The target was a JAB domain-containing protein.

Target sequence: MNHELAWVWKWDKLEVELNVSSTVADFFNEYRQKKGEHERGGQLFVDVNSEDGLWLSEATSPHKDDFAGPTWLHLDPKRCKKEILTANQQGLILVGYWHTHPESIPSLSPQDISSFRKFSLKNVEYLSCPLAVIVGNGQNADSIRAWSLQSNDFILGSIIKNNFNK

Starting minibinder sequence: MTVEEVARRVKEAARRHGIEIRNFQALQRNPDKPDPDDVLIYIRFRVPGRRPVKRVFILEELLRLFGDPERVIADLRRLAR

Folding the sequences together gives this model.
């Protein structure tokens, strides 16, 4: 499958790059949280098979069994497990999760930090760059931000090769 | 040996040979049941003057090569030819 590049996230300190396809970028745009709406989110999967880089190939949709409020989200464990199994059958591998914020340029809340630490502790042995993506209520790539947890530091990825406009 | 220690040793060996590591990630297929046979090590790298290429190892594969990271580097250079 030919991927169309939206942008690249780069974590220079970690020697990590991740290509974001226009398809995934458009997916995030569909789910931006308006003021007063509940948070929503899902899981993120990468494809290691492309010769031109590592691609964020899938973000899974919000699910009816999740519990959420305006500032918190709890993904249903059963849907998460099923999504991982399905993705693995397609050659895709879990890298992290995404959720929304109602502000344009998102930042990590205390609840986000707590949730991501729990995710990373469960996976830290064998996932070297666990990813938390927050989709803000903006229009451009800079409103969609990606952190990786390294020990106790949250490292924000930089956007490069940005082709995503509107 | 941890993924962090594997990464450190491979990156040190790459540096000694002038190889740029562009992307190094461990990716766990089954987070509920960690197993070195289910962990992929993704490396995208560049030998000077050549185009970036990728190599994907199984973690258990790299653990077998642990005592000789120079074999890992030799494999990367062969792929970059």
């Amino acid at each position: 499958m030919n991927h169309e590049l939206a942008w690249v996230w780069k974590w220079d300190k970690l020697e990590v790059e991740l290509n974001v396809s226009s398809t995934v970028a458009d997916f995030f745009n569909e789910y931006r949280q308006k003021k007063g709406e509940h948070e929503r989110g899902g899981q993120l999967f990468v494809d290691v098979n492309s010769e031109d880089g590592l691609w964020l190939s899938e973000a899974t949709s919000p699910h009816k069994d999740d519990f959420a409020g305006p500032t918190w989200l709890h993904l249903d464990p059963k849907r998460c497990k099923k999504e991982i199994l399905t993705a693995n059958q397609q050659g895709l591998i879990l890298v992290g999760y995404w959720h929304t914020h109602p502000e344009s340029i998102p930042s990590l809340s205390p609840q986000d930090i707590s949730s991501f630490r729990k995710f990373s502790l469960k996976n830290v042995e064998y996932l070297s760059c666990p990813l938390a993506v927050i989709v803000g209520n903006g229009q451009n790539a800079d409103s969609i931000r990606a952190w990786s947890l390294q020990s106790n530091d949250f490292i924000l990825g930089s956007i490069i090769k940005n082709n995503f406009n509107k | 040996m941890t993924v962090e220690e594997v990464a450190r040793r491979v990156k040190e060996a790459a540096r000694r040979h002038g190889i740029e590591i562009r992307n190094f990630q461990a990716l766990q297929r089954n987070p509920d049941k960690p197993d070195p046979d289910d962990v992929l090590i993704y490396i995208r790298f560049r030998v000077p003057g050549r185009r970036p290429v990728k190599r994907v190892f199984i973690l258990e594969e790299l653990l077998r090569l642990f005592g000789d990271p120079e074999r890992v580097i030799a494999d990367l250079r062969r792929l970059a030819r």

All structures and effects described here were predicted by computation, and none was measured in an experiment.

## Mutant 1: I21->S/L27->E

The double mutation I21->S/L27->E, in the binder's first strand, made predicted binding much weaker than that of the starting design, the initial baseline. I21 had only grazed target E15, whereas L27 had rested against the hydrophobic target residues V46 and I93. The mutant could not be placed reliably on the target. The cost of burying a carboxylate in that patch was a plausible cause, although the two mutations were not separated.

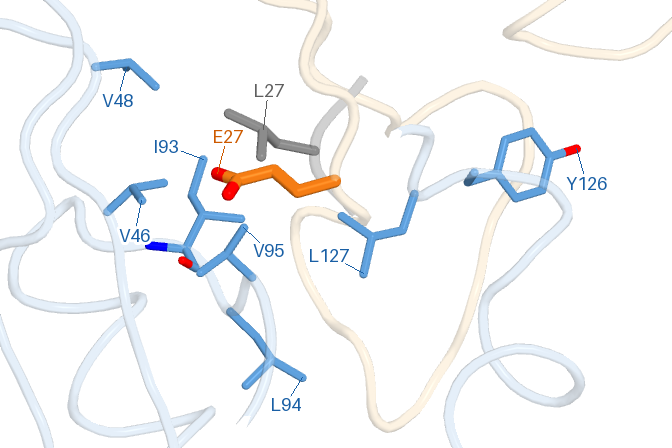
L27->E overlaid on the baseline complex near target V46, I93 and V95, with the old side chain gray, the new one orange and target residues blue. The close-ups each come from a single predicted structure, whose polar contacts are dashed; the text counts only contacts that most of the models share.

## Mutant 2: V56->L

V56->L, in the third strand, was predicted to be strongly deleterious. V56 had made only marginal contact with target V48, and with leucine the model found no dependable binding mode. The contacts did not explain so large an effect from one added carbon.

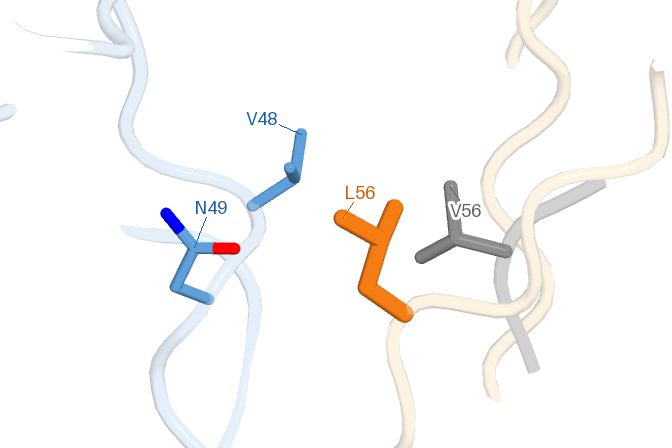
V56->L superimposed on the baseline complex beside target V48 and N49.

## Mutant 3: L27->I

With L27->I alone, the binder was far less likely to bind, by the model. Leucine had packed against target V46 and I93, but its isomer gave no well-defined complex. Isoleucine is similarly hydrophobic and branches closer to the backbone, which suggested that this patch selected for shape as well as nonpolar character.

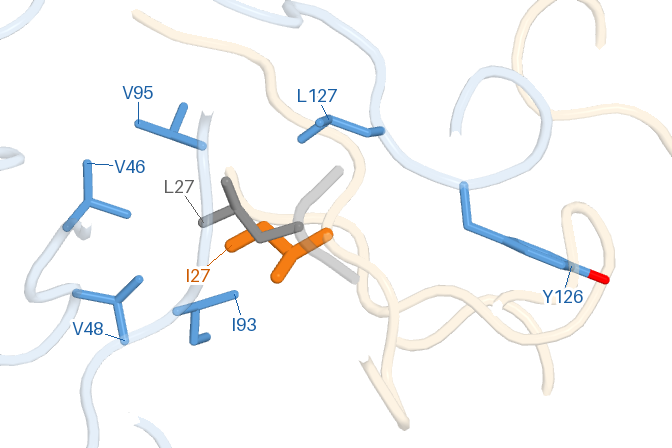
L27->I overlaid on the baseline complex among target V46, V48, I93 and V95.

## Mutant 4: N23->V/A26->N

Predicted binding was much weaker after the first-strand mutations N23->V/A26->N. N23 had contacted target V16 and E17 and hydrogen-bonded to the E17 backbone; valine, which has no polar side-chain group, kept only the packing against E17. The A26 backbone had formed hydrogen bonds with target S128, whereas N26 merely lay against it. Binder Q25 also lost contact with target V16, and binder K54 lost its bond to the backbone of target V48. The missing hydrogen bonds probably mattered, but neither mutation could be blamed individually.

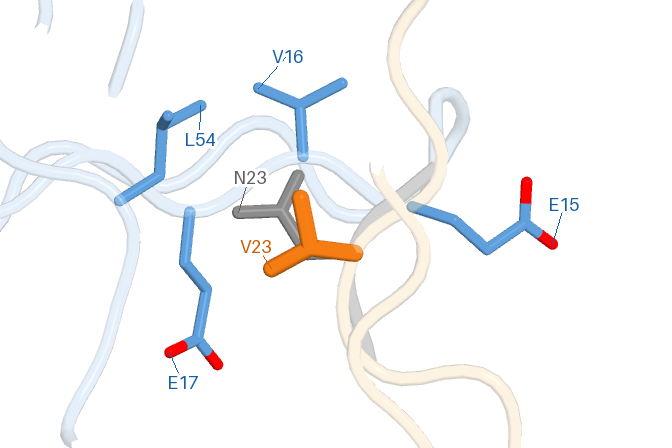
N23->V with target E15, V16, E17 and L54.

## Mutant 5: R29->K

R29->K, in the loop after the first strand, was predicted to be neutral. Like arginine, lysine lay against target I93 and hydrogen-bonded through its backbone to target N88. Neither interaction appeared to require arginine's guanidinium group. The starting design remained the baseline.

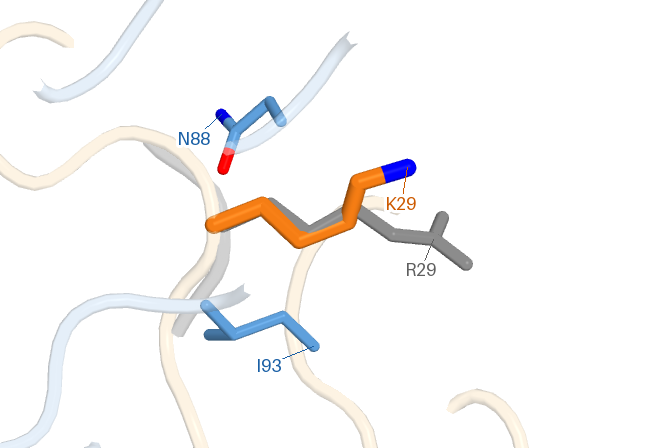
R29->K beside target N88 and I93.

## Mutant 6: V3->I/A26->P

The pair V3->I/A26->P, in the first helix and first strand respectively, was predicted to be highly deleterious. V3 had packed against target Y126, while I3 only brushed target S128. P26 touched target C129 but lacked alanine's hydrogen bonds to S128, as might be expected of a residue with no backbone NH. New contacts appeared elsewhere, including a hydrogen bond from binder E4 to target S151, but the losses included the salt bridge from binder K54 to target E51. Either mutation could have contributed.

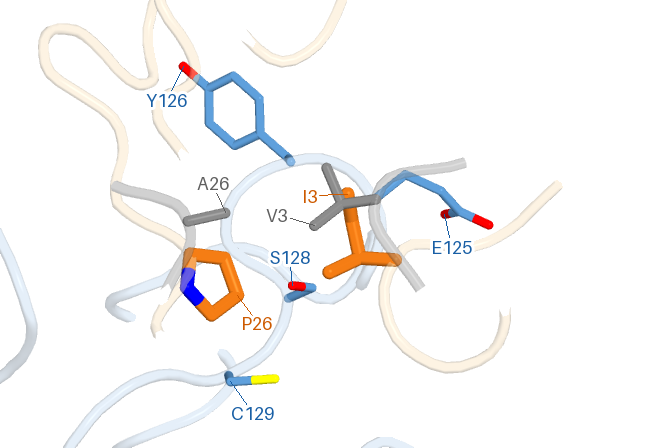
V3->I/A26->P near target E125, Y126, S128 and C129.

## Mutant 7: K54->Y

K54->Y, in the third strand, greatly weakened predicted binding. The lysine had hydrogen-bonded to the backbone of target V48 and N49, and had lain along target E51 in a salt bridge. No reliable complex emerged with tyrosine. A rigid, uncharged ring presumably could not replace a flexible side chain whose ammonium group suited both carbonyl oxygens and a carboxylate.

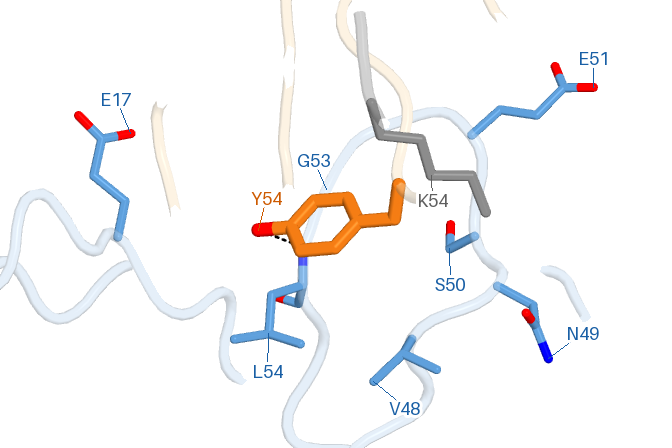
K54->Y with target V48, N49, S50 and E51.

## Mutant 8: F24->Y/A26->V

By the model, the first-strand mutant F24->Y/A26->V was much less likely to bind. Both original residues had bonded through their backbones, F24 to target E15 and A26 to target S128, and the mutant's position on the target was uncertain. The new side chains may have disturbed the seating of the strand, but the contacts revealed neither how nor which was responsible.

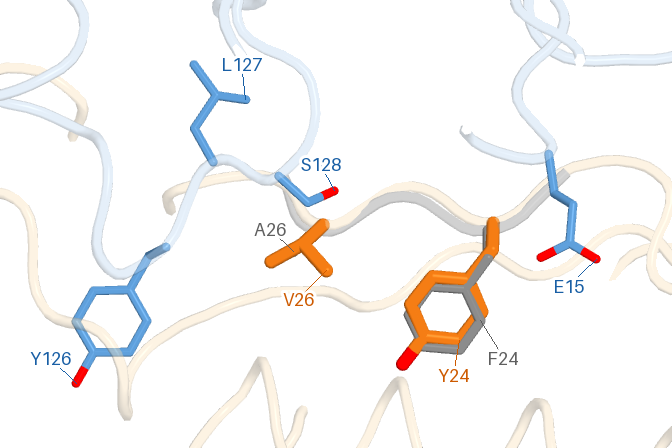
F24->Y/A26->V superimposed on the baseline complex near target E15, Y126, L127 and S128.

## Mutant 9: L59->W

Predicted binding was essentially unchanged by L59->W, in the second helix. Leucine had packed against target Y126, which the larger tryptophan only skimmed. Binder V3, Q28, P34 and V39 also contacted that tyrosine in the baseline, so position 59 may have been dispensable. The mutation was not kept.

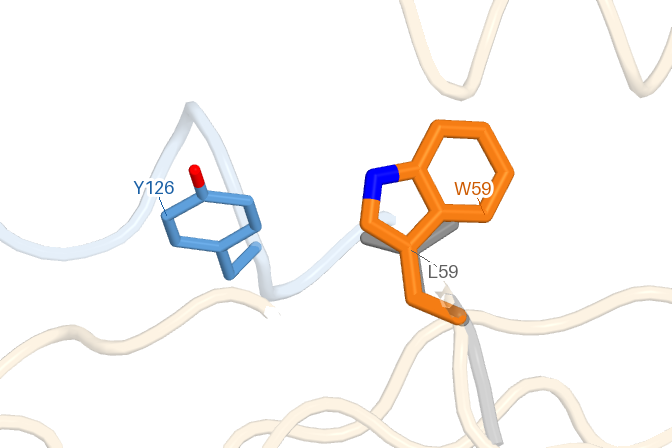
L59->W beside target Y126.

## Mutant 10: A26->R

The single mutation A26->R was predicted to be neutral and was not adopted. Arginine preserved the backbone hydrogen bonds to target S128 and added bonds to the backbone of target V124 and E125. Elsewhere, gains such as a salt bridge from binder R44 to target E17 were apparently offset by losses such as the packing of binder V3 against target Y126. Position 26 could thus accept a large residue, making size alone an unlikely explanation for the earlier results there.

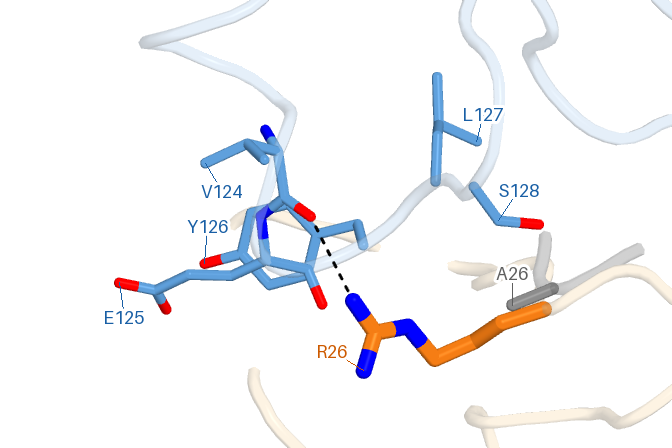
A26->R alongside target residues V124 to S128.

## Mutant 11: R29->K/D32->E

The loop mutations R29->K/D32->E made predicted binding stronger. K29 retained arginine's contacts with target N88 and I93. D32 had scarcely reached target K81 and K122, but glutamate, longer by one methylene group, packed against K81 and formed a salt bridge with it. Because R29->K alone had been neutral, the gain most likely came from D32->E, although a joint effect was possible. This mutant became the baseline.

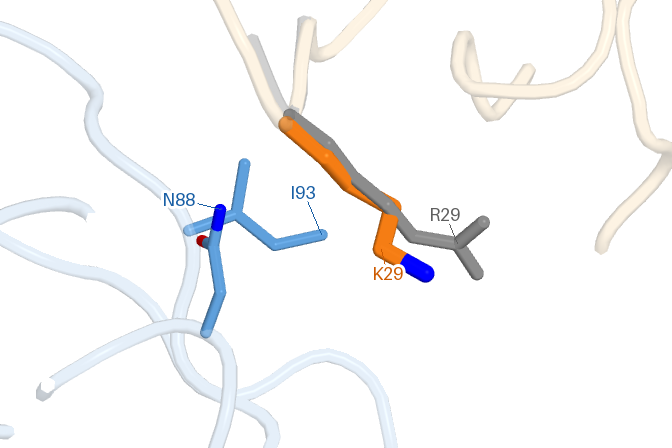
The R29->K mutation of this pair, with target N88 and I93.

## Mutant 12: R44->Y

R44->Y, in the second strand, was predicted to be beneficial. Arginine had rested on D52 and G53 in a target loop. Tyrosine kept that packing and added a hydrogen bond to the D52 backbone, while binder R22 gained packing against target E17. A flat ring with a polar hydroxyl probably suited the exposed backbone around the glycine. Y44 joined K29 and E32 in the baseline.

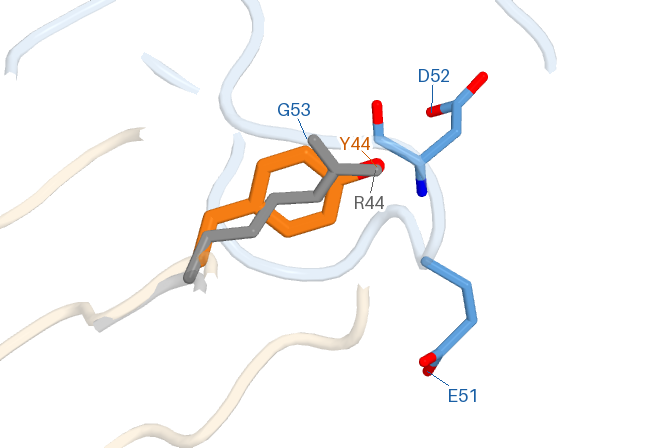
R44->Y against target E51, D52 and G53.

## Mutant 13: Y44->T

Y44->T left the binder far less likely to bind than the new baseline, by the model. Tyrosine had covered target D52 and G53 and bonded to the D52 backbone, whereas threonine yielded no trustworthy complex. Threonine also carries a hydroxyl, but it was probably too short to reach a loop that both arginine and tyrosine had touched.

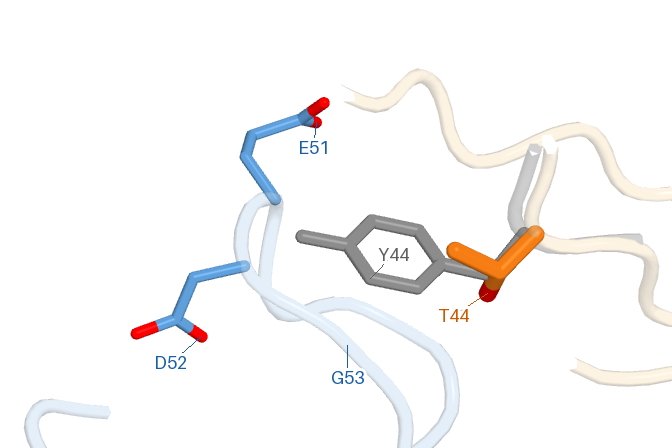
Y44->T overlaid on the baseline complex near target E51, D52 and G53.

## Mutant 14: V56->L

Introduced again, now into the baseline carrying K29, E32 and Y44, V56->L was predicted to be neutral. Valine had no consistent target contact here, and leucine reached target V48 without evident benefit, so V56 was retained. The contrast with mutant 2 suggested that the effect depended on the surrounding sequence, though the contacts did not show why.

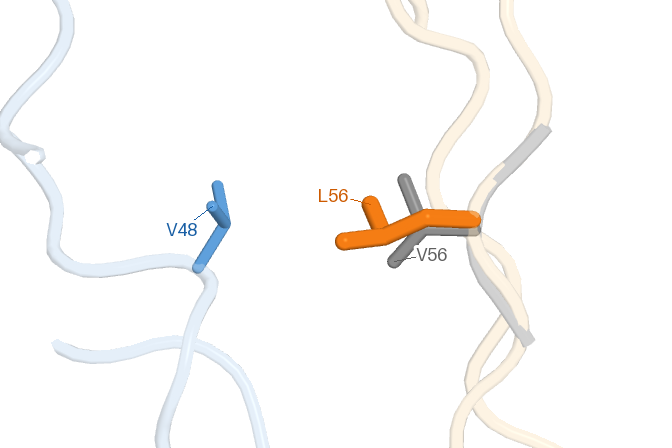
V56->L beside target V48.

## Mutant 15: F24->E

Predicted binding became much weaker with F24->E, in the first strand. F24 had joined target E15 through a bond between their backbones, and the mutant had no clear binding mode. Glutamate could in principle make the same bond, so the side chain probably mattered indirectly. The ring may have supported the binder's fold, or the new charge may have repelled target E15.

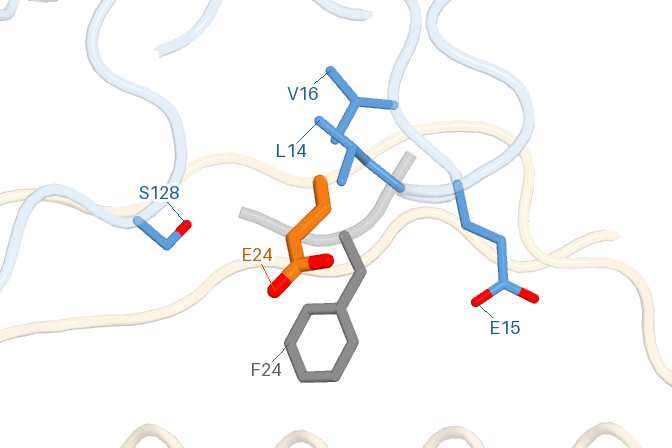
F24->E superimposed on the baseline complex near target L14, E15, V16 and S128.

## Mutant 16: K11->E/F24->W

K11->E/F24->W, spanning the first helix and first strand, was predicted to be severely deleterious. K11 had formed a salt bridge with target E15 and hydrogen-bonded to the backbone of target L14, while F24 had paired with the E15 backbone. The model could not position the mutant with confidence. Charge reversal would be expected to turn attraction into repulsion, but the bulkier tryptophan might also have contributed.

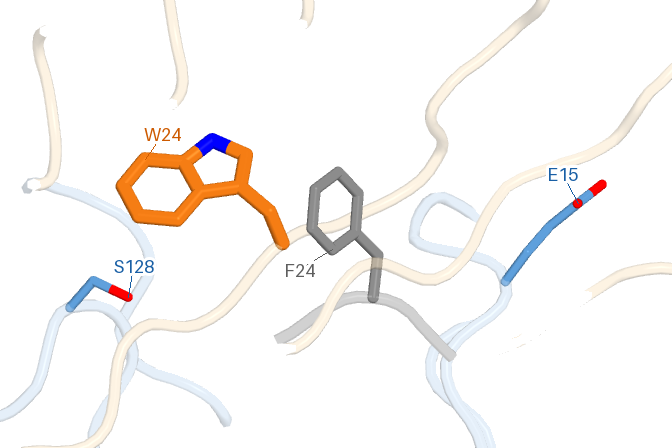
F24->W with target E15 and S128.

## Mutant 17: K29->D

The loop mutation K29->D made binding far less likely, by the model. Lysine had leaned on target I93, and aspartate gave no convincing complex. Lysine and arginine both offer a long aliphatic stem, whereas aspartate would hold a negative charge close to this hydrophobic residue, which may explain why it was not tolerated.

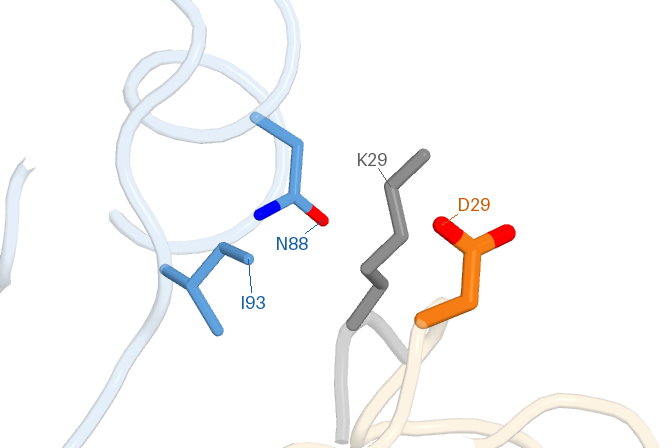
K29->D overlaid on the baseline complex beside target N88 and I93.

## Mutant 18: N23->T

Predicted binding was stronger with N23->T, in the first strand, and the mutation was kept. Threonine preserved asparagine's contact with target V16 and its hydrogen bond to the backbone of target E17, while trading packing against E17 for packing against target L54. Binder Q25 shifted from target V16 to L54 and gained hydrogen bonds to target S128 and the C129 backbone. Threonine's combination of hydroxyl and methyl groups seemed to suit this partly polar site. The similarly shaped valine in mutant 4 had lacked the hydrogen bond, although a second mutation clouded that comparison.

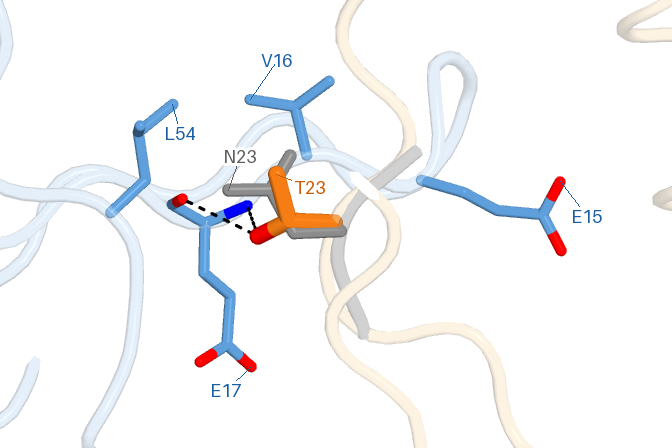
N23->T among target E15, V16, E17 and L54.

## The final design and the target's preferences

Mutant 18 was the best design overall. It differed from the start by N23->T/R29->K/D32->E/R44->Y, and its predicted binding was much stronger.

Final sequence: MTVEEVARRVKEAARRHGIEIRTFQALQKNPEKPDPDDVLIYIYFRVPGRRPVKRVFILEELLRLFGDPERVIADLRRLAR

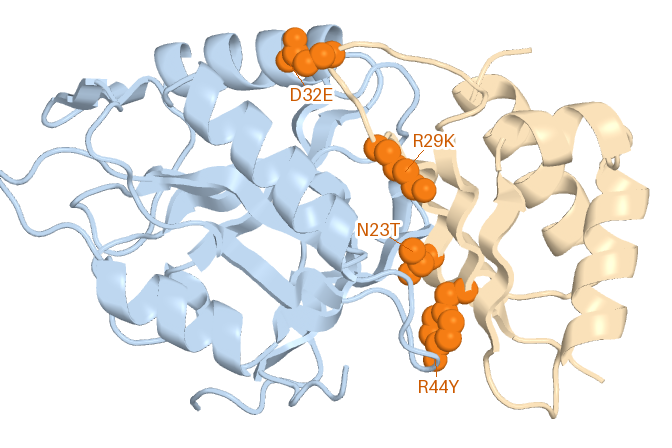
The final complex, with the target pale blue, the binder pale orange and the side chains changed from the start shown as orange spheres.

The predictions favored a binder whose first strand was hydrogen-bonded to the target, with R22 and T23 meeting target E17, F24 meeting target E15, and Q25 and A26 meeting target S128. Along that strand they favored a small, hydrogen-bonding threonine at 23, retention of phenylalanine at 24, and leucine at 27 against target V46 and I93. Binder L40 added to that hydrophobic patch, while binder V3, Q28, P34, P36 and V39 gathered around target Y126.

The target loop from V48 to L54 was best matched by binder tyrosines at 42 and 44 and a lysine at 54. Another binder lysine, at 11, complemented target E15, and position 29 accepted either lysine or arginine. Glutamate at binder position 32 appeared helpful, although its salt bridge to target K81 was not among the final design's contacts.

The predictions disfavored acidic residues at binder positions 24 and 29, isoleucine at 27, a short side chain at 44 and tyrosine in place of K54. On the less certain evidence of double mutants, they also argued against acidic residues at 11 and 27, and against substitutions at 23 or 26 that gave up the strand's hydrogen bonds to the target.